Client: The site has an exposed phenylalanine next to a tryptophan, on a helix of a cell division protein from Roseibacillus.

The target is: MPLITQTTRIKAPAKRVFDLSRSIELHLQSAGDTNERAIGEITTGLMTEGQELTWEGSHLRFRQSLTVKITEFHRPDSFTDEMVKGPFSHMKHVHRFEESDEKVTTMIDEFDYSTRGGLLGWFIENSYLTAHLRRFLAERNKVIKRVAESEEWREFLKDEPLED

The starting minibinder, 67 residues long, is: SREEKIKFVIKILIFMVIMYVDLRKEYKKLKDDDDSDEEEEEEYKKDIKNFLNKFFFVLKLLIKLLQ

Here is the predicted structure of the unmutated complex.
């Protein structure tokens, strides 16, 4: 069962990084060539506890959709999204944020998934899909870092209370 | 039947080639991106090598299936 772990150091307060990492618009900008879009009832804003969102994008020449639910939400320390419906057998993404005394945030991502078993499932997971998802997540994290460390974050968070 | 096994093996091989082509496209984009670093390029090279190792492993198993 594949587990992808990434750690990203970001020179910004944890509350800013946390809110950027749950921004629907920022996620869509980070999605590169997949032509990703949010469909259904919730398509803009910041994801909050209990919300279900559906992402649609192109992967391996097919339009794929993934419906996730925010199952744990502890601002600004952590939140979790889990697959409700999609191409995986299961998927869980834990986001954690640890702020240092120097106002630098360590963002930790744990992405856990599986596909249907068998030799083909093993091959897909171990030769291609984990590597593909790792790079997809790394690109997302580069965008979050760039936006959080610049003035761009104001455009994504302008409608939110910025209470500490 | 043997014919059905051969068709199944061909379909699997085609799909594996499609995955390889996609992986190579991702690497090409990385090489064209000035923001990439040496560690990131080495990770892609490891991923391609890993794909090829597992491809040939599966290929050997599929050949045995046809016997």
């Amino acid at each position: 069962m594949p587990l992808i772990t990434q750690t990203t150091r970001i020179k910004a307060p944890a509350k800013r990084v946390f809110d950027l990492s749950r921004s629907i618009e920022l996620h869509l900008q980070s999605a590169g060539d997949t032509n990703e879009r949010a469909i259904g009832e919730i398509t803009t804003g910041l994801m909050t506890e209990g919300q279900e969102l559906t992402w649609e994008g192109s992967h391996l020449r097919f339009r794929q959709s993934l419906t996730v639910k925010i199952t744990e939400f502890h601002r600004p320390d952590s939140f979790t999204d889990e697959m409700v419906k999609g191409p995986f057998s299961h998927m869980k993404h834990v986001h954690r944020f640890e702020e240092s005394d120097e106002k630098v945030t360590t963002m930790i991502d744990e992405f856990d998934y599986s596909t249907r078993g068998g030799l083909l499932g093993w091959f897909i997971e171990n030769s291609y899909l984990t590597a593909h998802l790792r790079r997809f997540l790394a690109e997302r994290n580069k965008v979050i870092k760039r936006v959080a460390e610049s003035e761009e974050w104001r455009e994504f968070l302008k409608d939110e209370p910025l209470e500490d | 039947s043997r014919e059905e096994k051969i068709k199944f093996v061909i379909k699997i091989l085609i799909f594996m080639v499609i995955m390889y082509v996609d992986l190579r496209k991702e690497y090409k984009k990385l090489k064209d991106d000035d923001d990439s670093d040496e560690e990131e390029e080495e990770e892609y090279k490891k991923d391609i090598k890993n794909f090829l190792n597992k491809f040939f492993f599966v290929l050997k198993l599929l050949i045995k299936l046809l016997q």

Consultant: That is the target's Phe123, in a hydrophobic patch bordered by charged residues and facing both binder helices. Every structure and binding outcome here is computed, not measured. Each step alters the template, meaning the best design so far.

Client: Does Phe55 to His, in the binder's second helix, improve complementarity?

Consultant: No, predicted binding worsens. Phe55 grazes the target's Phe123, while histidine makes no lasting contact, and the binder's Phe57 leaves target Trp122. A polar ring probably suits this greasy patch less.

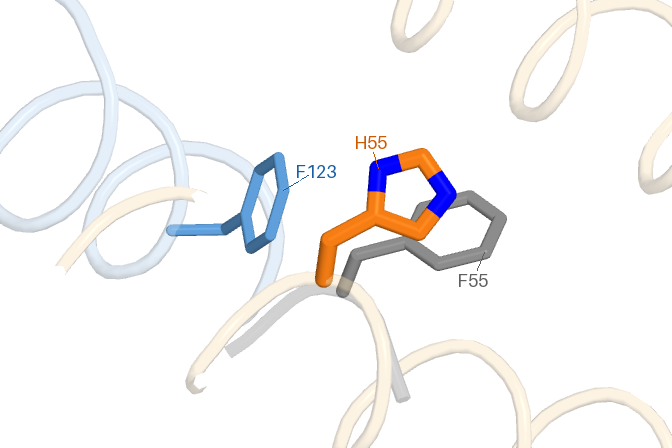
Phe55 to His beside Phe123, with the old side chain gray, the new one orange and target residues blue. These views use one predicted model apiece and draw its polar contacts as dashes; the text counts only contacts that most of the models share.

Client: Assess whether Glu26 to Arg, in the first helix, damages binding.

Consultant: It doesn't; predicted binding improves, and this becomes the template. Glutamate hydrogen-bonds to target His132 and pairs with Arg135, whereas arginine only brushes Tyr128 and His132, which hardly explains a gain. Changes elsewhere may help: binder Ile18 reaches target Leu60, and binder Lys25 no longer sits near the like-charged target Arg61.

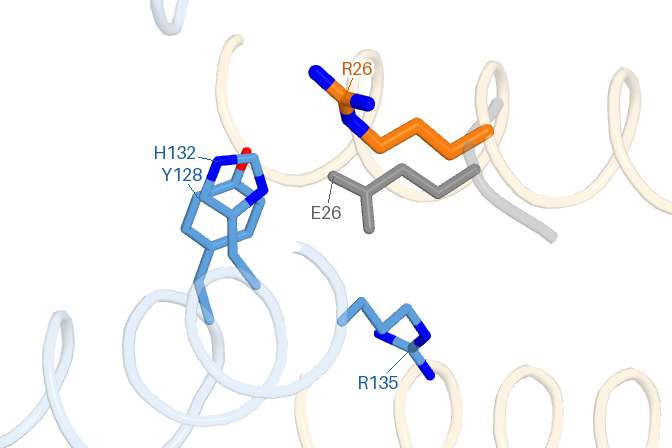
Glu26 to Arg, with target Tyr128, His132 and Arg135.

Client: With Lys54 to Tyr, in the second helix, would binding suffer?

Consultant: Yes, it is predicted to suffer. Both side chains lie against target Trp122, Phe123, Asn126 and Ser127, so their contacts leave the cause open. A flexible lysine may fit better than a rigid ring.

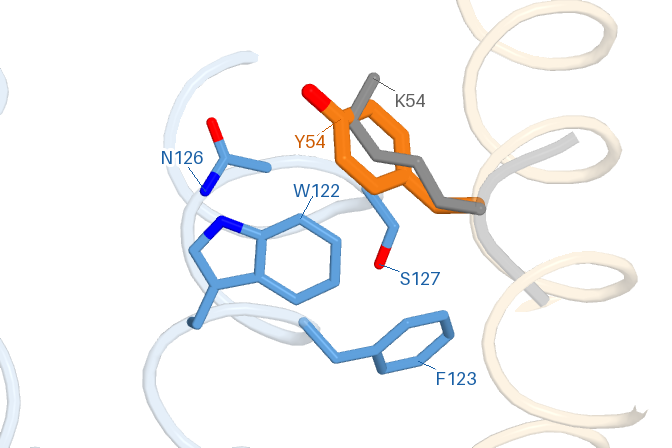
Lys54 to Tyr, with target Trp122, Phe123, Asn126 and Ser127.

Client: Does Arg26 to Phe make the association less stable?

Consultant: Yes, the modelled association weakens. The light touch on target Tyr128 and His132 gives way to packing against Arg135 and Glu139. Those charged neighbors are probably poor company for a hydrophobic ring.

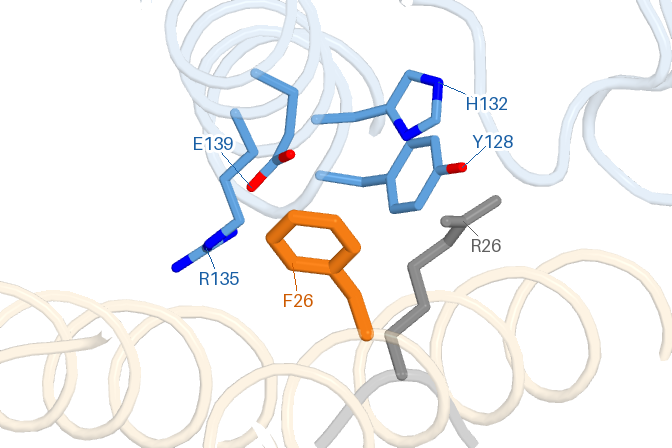
Arg26 to Phe, with target Tyr128, His132, Arg135 and Glu139.

Client: Does Arg26 to Val, with Glu43 to Asp in the second helix, improve the fit?

Consultant: No, computed binding worsens. Valine rests on target Arg135, while the shorter Asp43 loses glutamate's faint contact with it. The salt bridge from binder Asp47 to Arg135 also breaks, although binder Glu40 forms one. Either swap could be responsible.

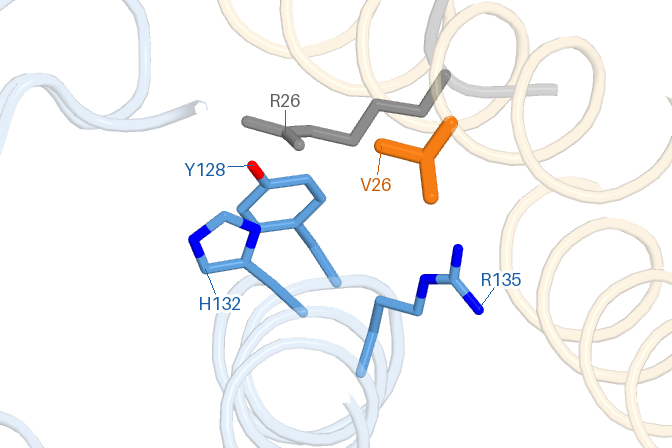
Arg26 to Val, with target Tyr128, His132 and Arg135.

Client: Assess whether Met16 to Phe with Lys29 to Gln, both in the first helix, damages binding.

Consultant: It does; predicted binding suffers badly. Met16 packs against target Phe123, and phenylalanine fails to. Gln29 reduces lysine's salt bridge with target Asp33 to a passing touch. The second helix also loses packing on target Leu119. Both swaps remove something, so neither can be singled out.

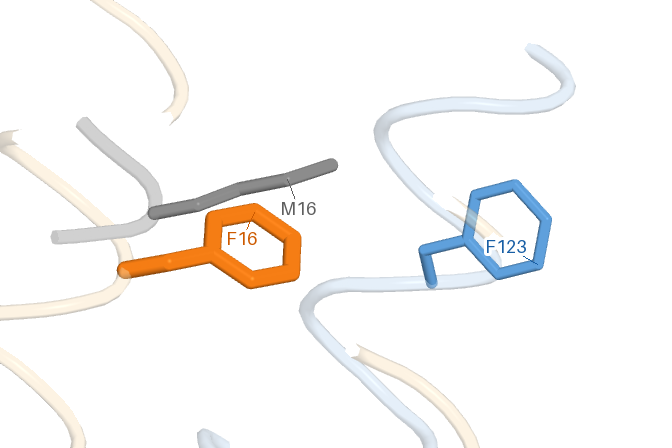
Met16 to Phe, with target Phe123.

Client: Would binding suffer with Glu43 to Lys?

Consultant: Yes, the prediction is weaker binding. Both residues just skim target Arg135, but the swap puts a positive charge beside it, so repulsion is a plausible cause.

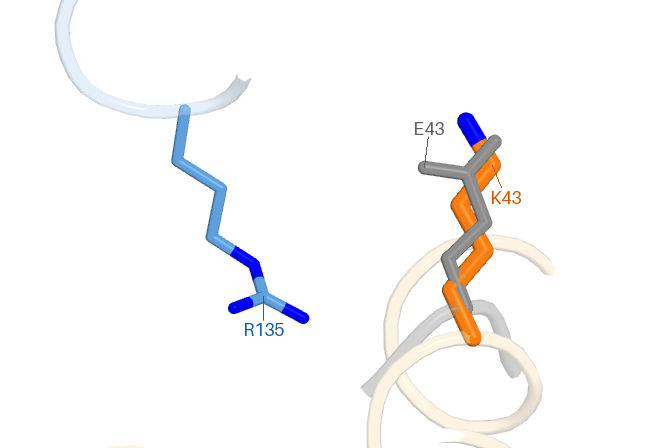
Glu43 to Lys, with target Arg135.

Client: Does Leu52 to Phe with Lys54 to Leu, in the second helix, destabilize the association?

Consultant: Yes, the predicted association is far less stable, with no reliable binding arrangement. In the template, Leu52 has no regular target partner, while Lys54 lies along Trp122, Phe123, Asn126 and Ser127. Shortening it may cost that fit, though Phe52 could also disturb the binder.

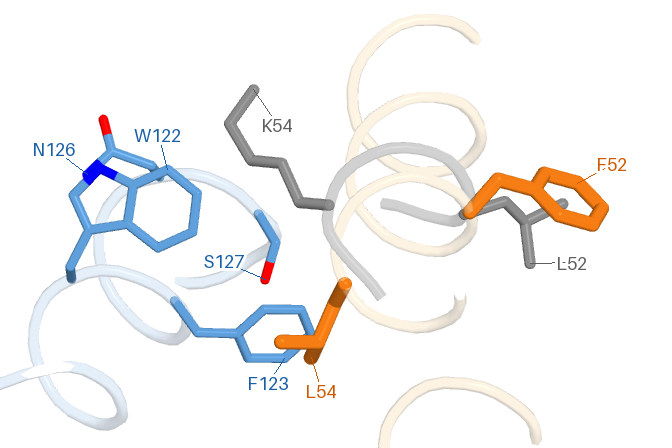
Leu52 to Phe and Lys54 to Leu, laid onto the template's pose, with target Trp122, Phe123, Asn126 and Ser127.

Client: Does Asp47 to Tyr with Asn50 to Gln, on that same helix, improve complementarity?

Consultant: No, predicted binding is much worse, and the binder's placement becomes uncertain. Asp47 forms a salt bridge with target Arg135, and Asn50 hydrogen-bonds to the backbone of target Asn126. Tyrosine lacks the charge, and glutamine may be too long for that bond.

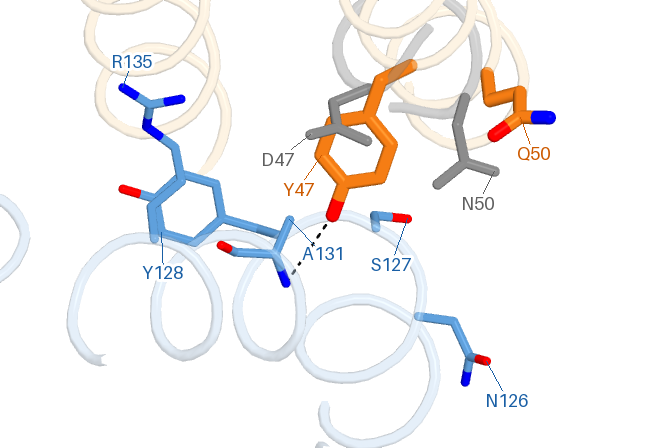
Asp47 to Tyr and Asn50 to Gln, with target Asn126, Ser127, Tyr128, Ala131 and Arg135.

Client: Assess whether Lys11 to Ala, in the first helix, plus Asp47 to Tyr damages binding.

Consultant: It does; computed binding falls sharply, leaving no trustworthy complex. Lys11 has no stable target contact in this template, so suspicion falls on the lost pairing with target Arg135, without proof.

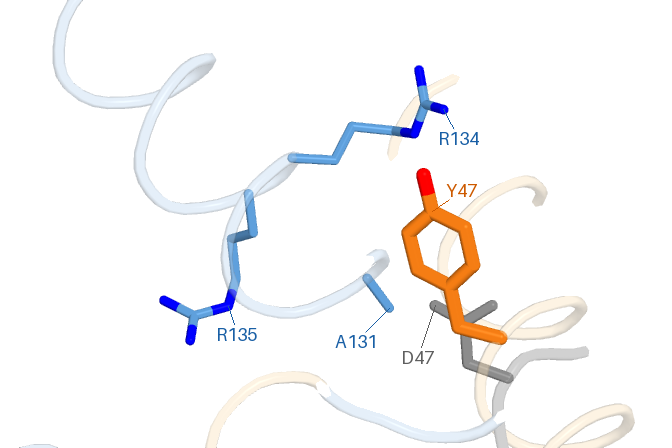
Asp47 to Tyr, with target Ala131, Arg134 and Arg135.

Client: If Lys29 to Ala and Asn50 to Tyr are combined, does binding suffer?

Consultant: Yes, severely in the prediction, and the binder finds no convincing position. Alanine cannot keep the salt bridge to target Asp33, and bulky tyrosine is unlikely to reproduce the bond to Asn126's backbone. Either loss might matter.

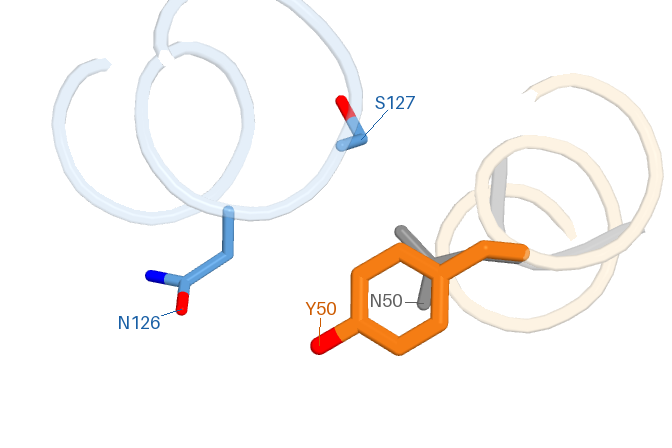
Asn50 to Tyr, with target Asn126 and Ser127.

Client: Does Ile18 to Thr, in the first helix, make the association less stable?

Consultant: No, predicted stability is about the same, and the template stays. Threonine is branched like isoleucine and still meets Leu60 on a target loop, so this spot seems to tolerate some polarity.

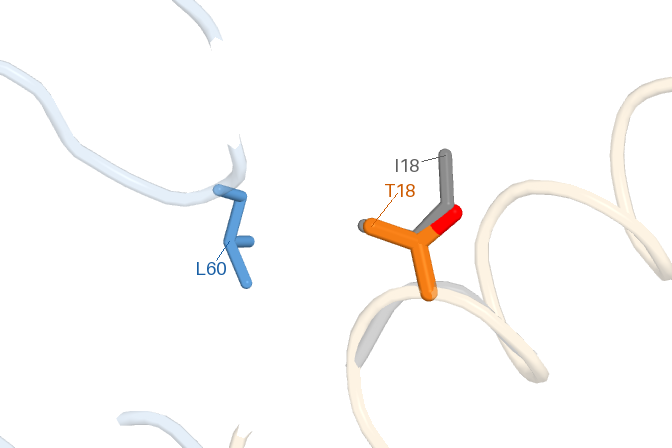
Ile18 to Thr, with target Leu60.

Client: Does Phe15 to Met, in the first helix, with Asp47 to Tyr improve the fit?

Consultant: No, modelled binding is far worse, without a dependable placement. The pair removes a ring from target Leu60 and Ile124, and the charge facing Arg135. Tyr47 recurs in several large drops, which implicates it, but it never appears alone.

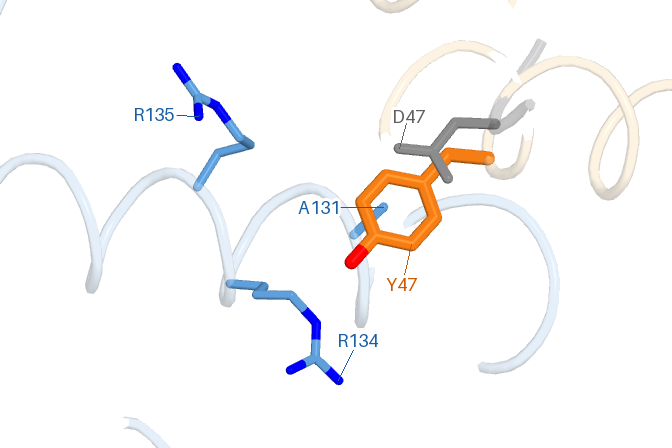
Asp47 to Tyr, with target Ala131, Arg134 and Arg135.

Client: Assess whether Ile12 to Phe, in the first helix, damages binding.

Consultant: It doesn't; predicted binding improves, and Phe12 joins Arg26 in the template. Isoleucine has no consistent target contact, but the larger ring reaches Phe123. Binder Phe8 and Phe15 now meet target Leu120, and binder Leu23 meets Tyr128. Fuller cover of the hydrophobic patch probably outweighs the contacts lost between Phe15 and target Leu60, and Leu61 and target Leu119.

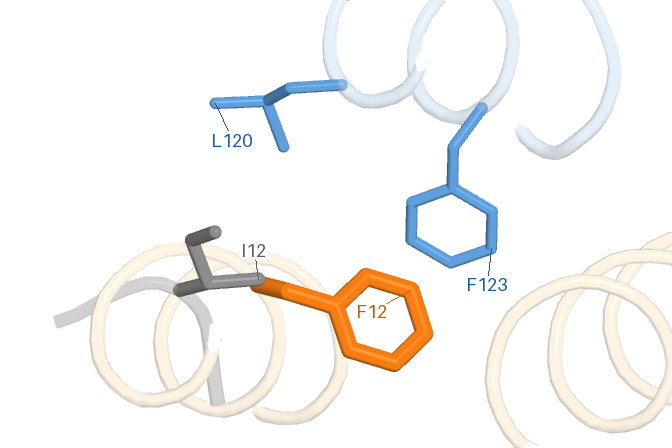
Ile12 to Phe, with target Leu120 and Phe123.

Client: Would binding suffer from Met19 to Ile, midway along the first helix?

Consultant: Yes, the predicted loss is large. Methionine spans target Leu60, Phe123, Ile124 and Tyr128, while isoleucine keeps only Leu60 and Tyr128. Binder Met16 also loses Phe123. Being hydrophobic is apparently not enough here; reach and flexibility seem to count.

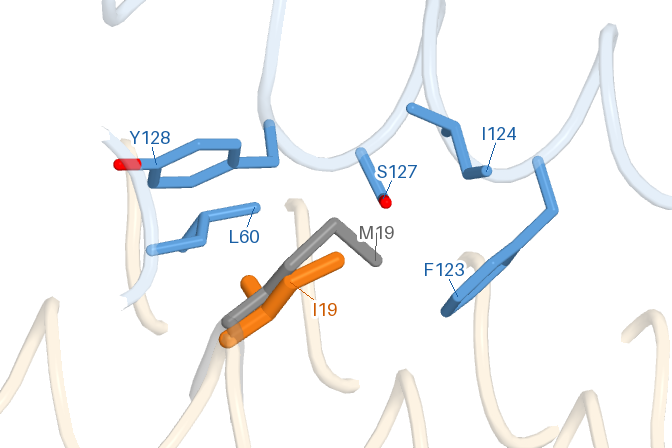
Met19 to Ile, with target Leu60, Phe123, Ile124, Ser127 and Tyr128.

Client: Does Ile18 to Leu, with Phe51 to Met in the second helix, destabilize the association?

Consultant: No, the modelled association becomes more stable, and both swaps enter the template. Residue 18 moves from target Leu60 to Phe62. Met51 keeps Ser127 and Tyr128 but gives up Phe123, and binder Leu61 regains target Leu119. The hydrophobic surfaces may nest better, though neither swap can take sole credit.

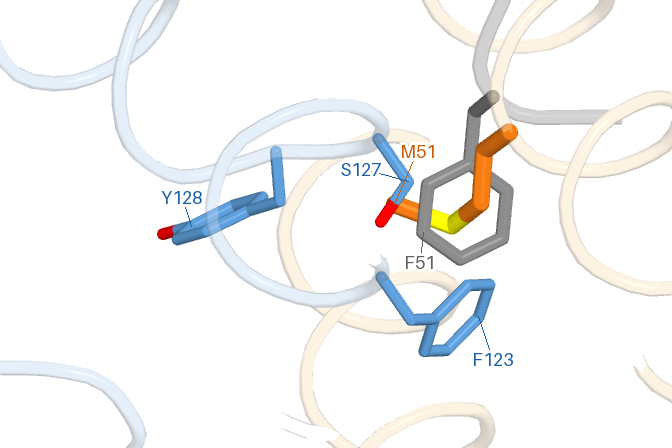
Phe51 to Met, with target Phe123, Ser127 and Tyr128.

Client: Does Phe15 to Ile improve complementarity?

Consultant: No, predicted binding is essentially unchanged, so Phe15 stays. Isoleucine covers the same target residues, Leu120 and Ile124, although binder Leu61 slips off target Leu119. A ring seems optional here.

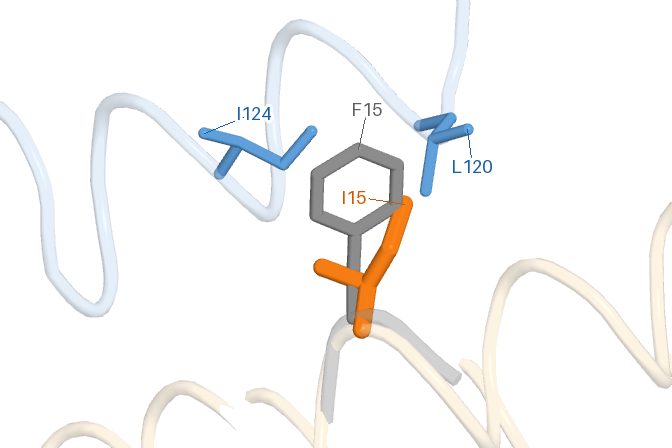
Phe15 to Ile, with target Leu120 and Ile124.

Client: Which design comes out best overall?

Consultant: The one carrying Ile12 to Phe, Ile18 to Leu, Glu26 to Arg and Phe51 to Met. It is predicted to bind far better than the start, with a confidently modelled interface.

Its sequence is: SREEKIKFVIKFLIFMVLMYVDLRKRYKKLKDDDDSDEEEEEEYKKDIKNMLNKFFFVLKLLIKLLQ

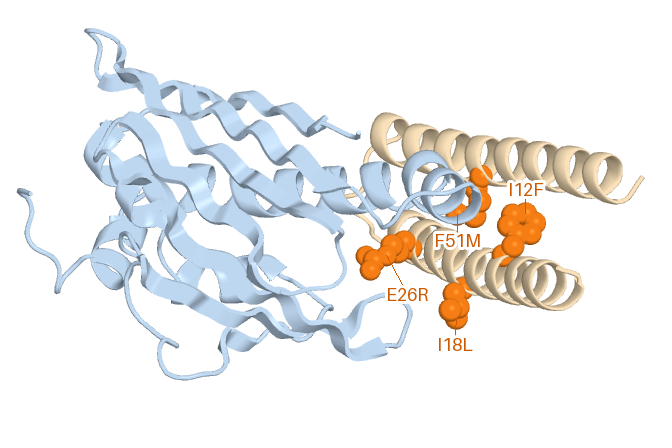
The final complex, with the target pale blue, the binder pale orange and side chains that differ from the start as orange spheres.

Client: So what does this target want from a binder?

Consultant: The predictions favor hydrophobic cover of its Leu119, Leu120, Trp122, Phe123, Ile124 and Tyr128. On the binder, that means a long, flexible Met19 at the center, with Phe12, Met16 and Phe55 around target Phe123, and Phe57, Val58 and Leu61 toward Trp122 and Leu119. Leu18 and Met51 are favored as a pair, while position 15 accepts Phe or Ile.

Around the edge, they favor Lys54 along the target helix and Arg26, which in the final model pairs with target Asp33. Asp47 facing target Arg135 and Asn50 bonding to Asn126's backbone look worth keeping, though the evidence comes from paired swaps. They disfavor Ile at 19, Phe at 26, Lys at 43, Tyr at 54, His at 55 and, probably, bulky rings at 47 and 50.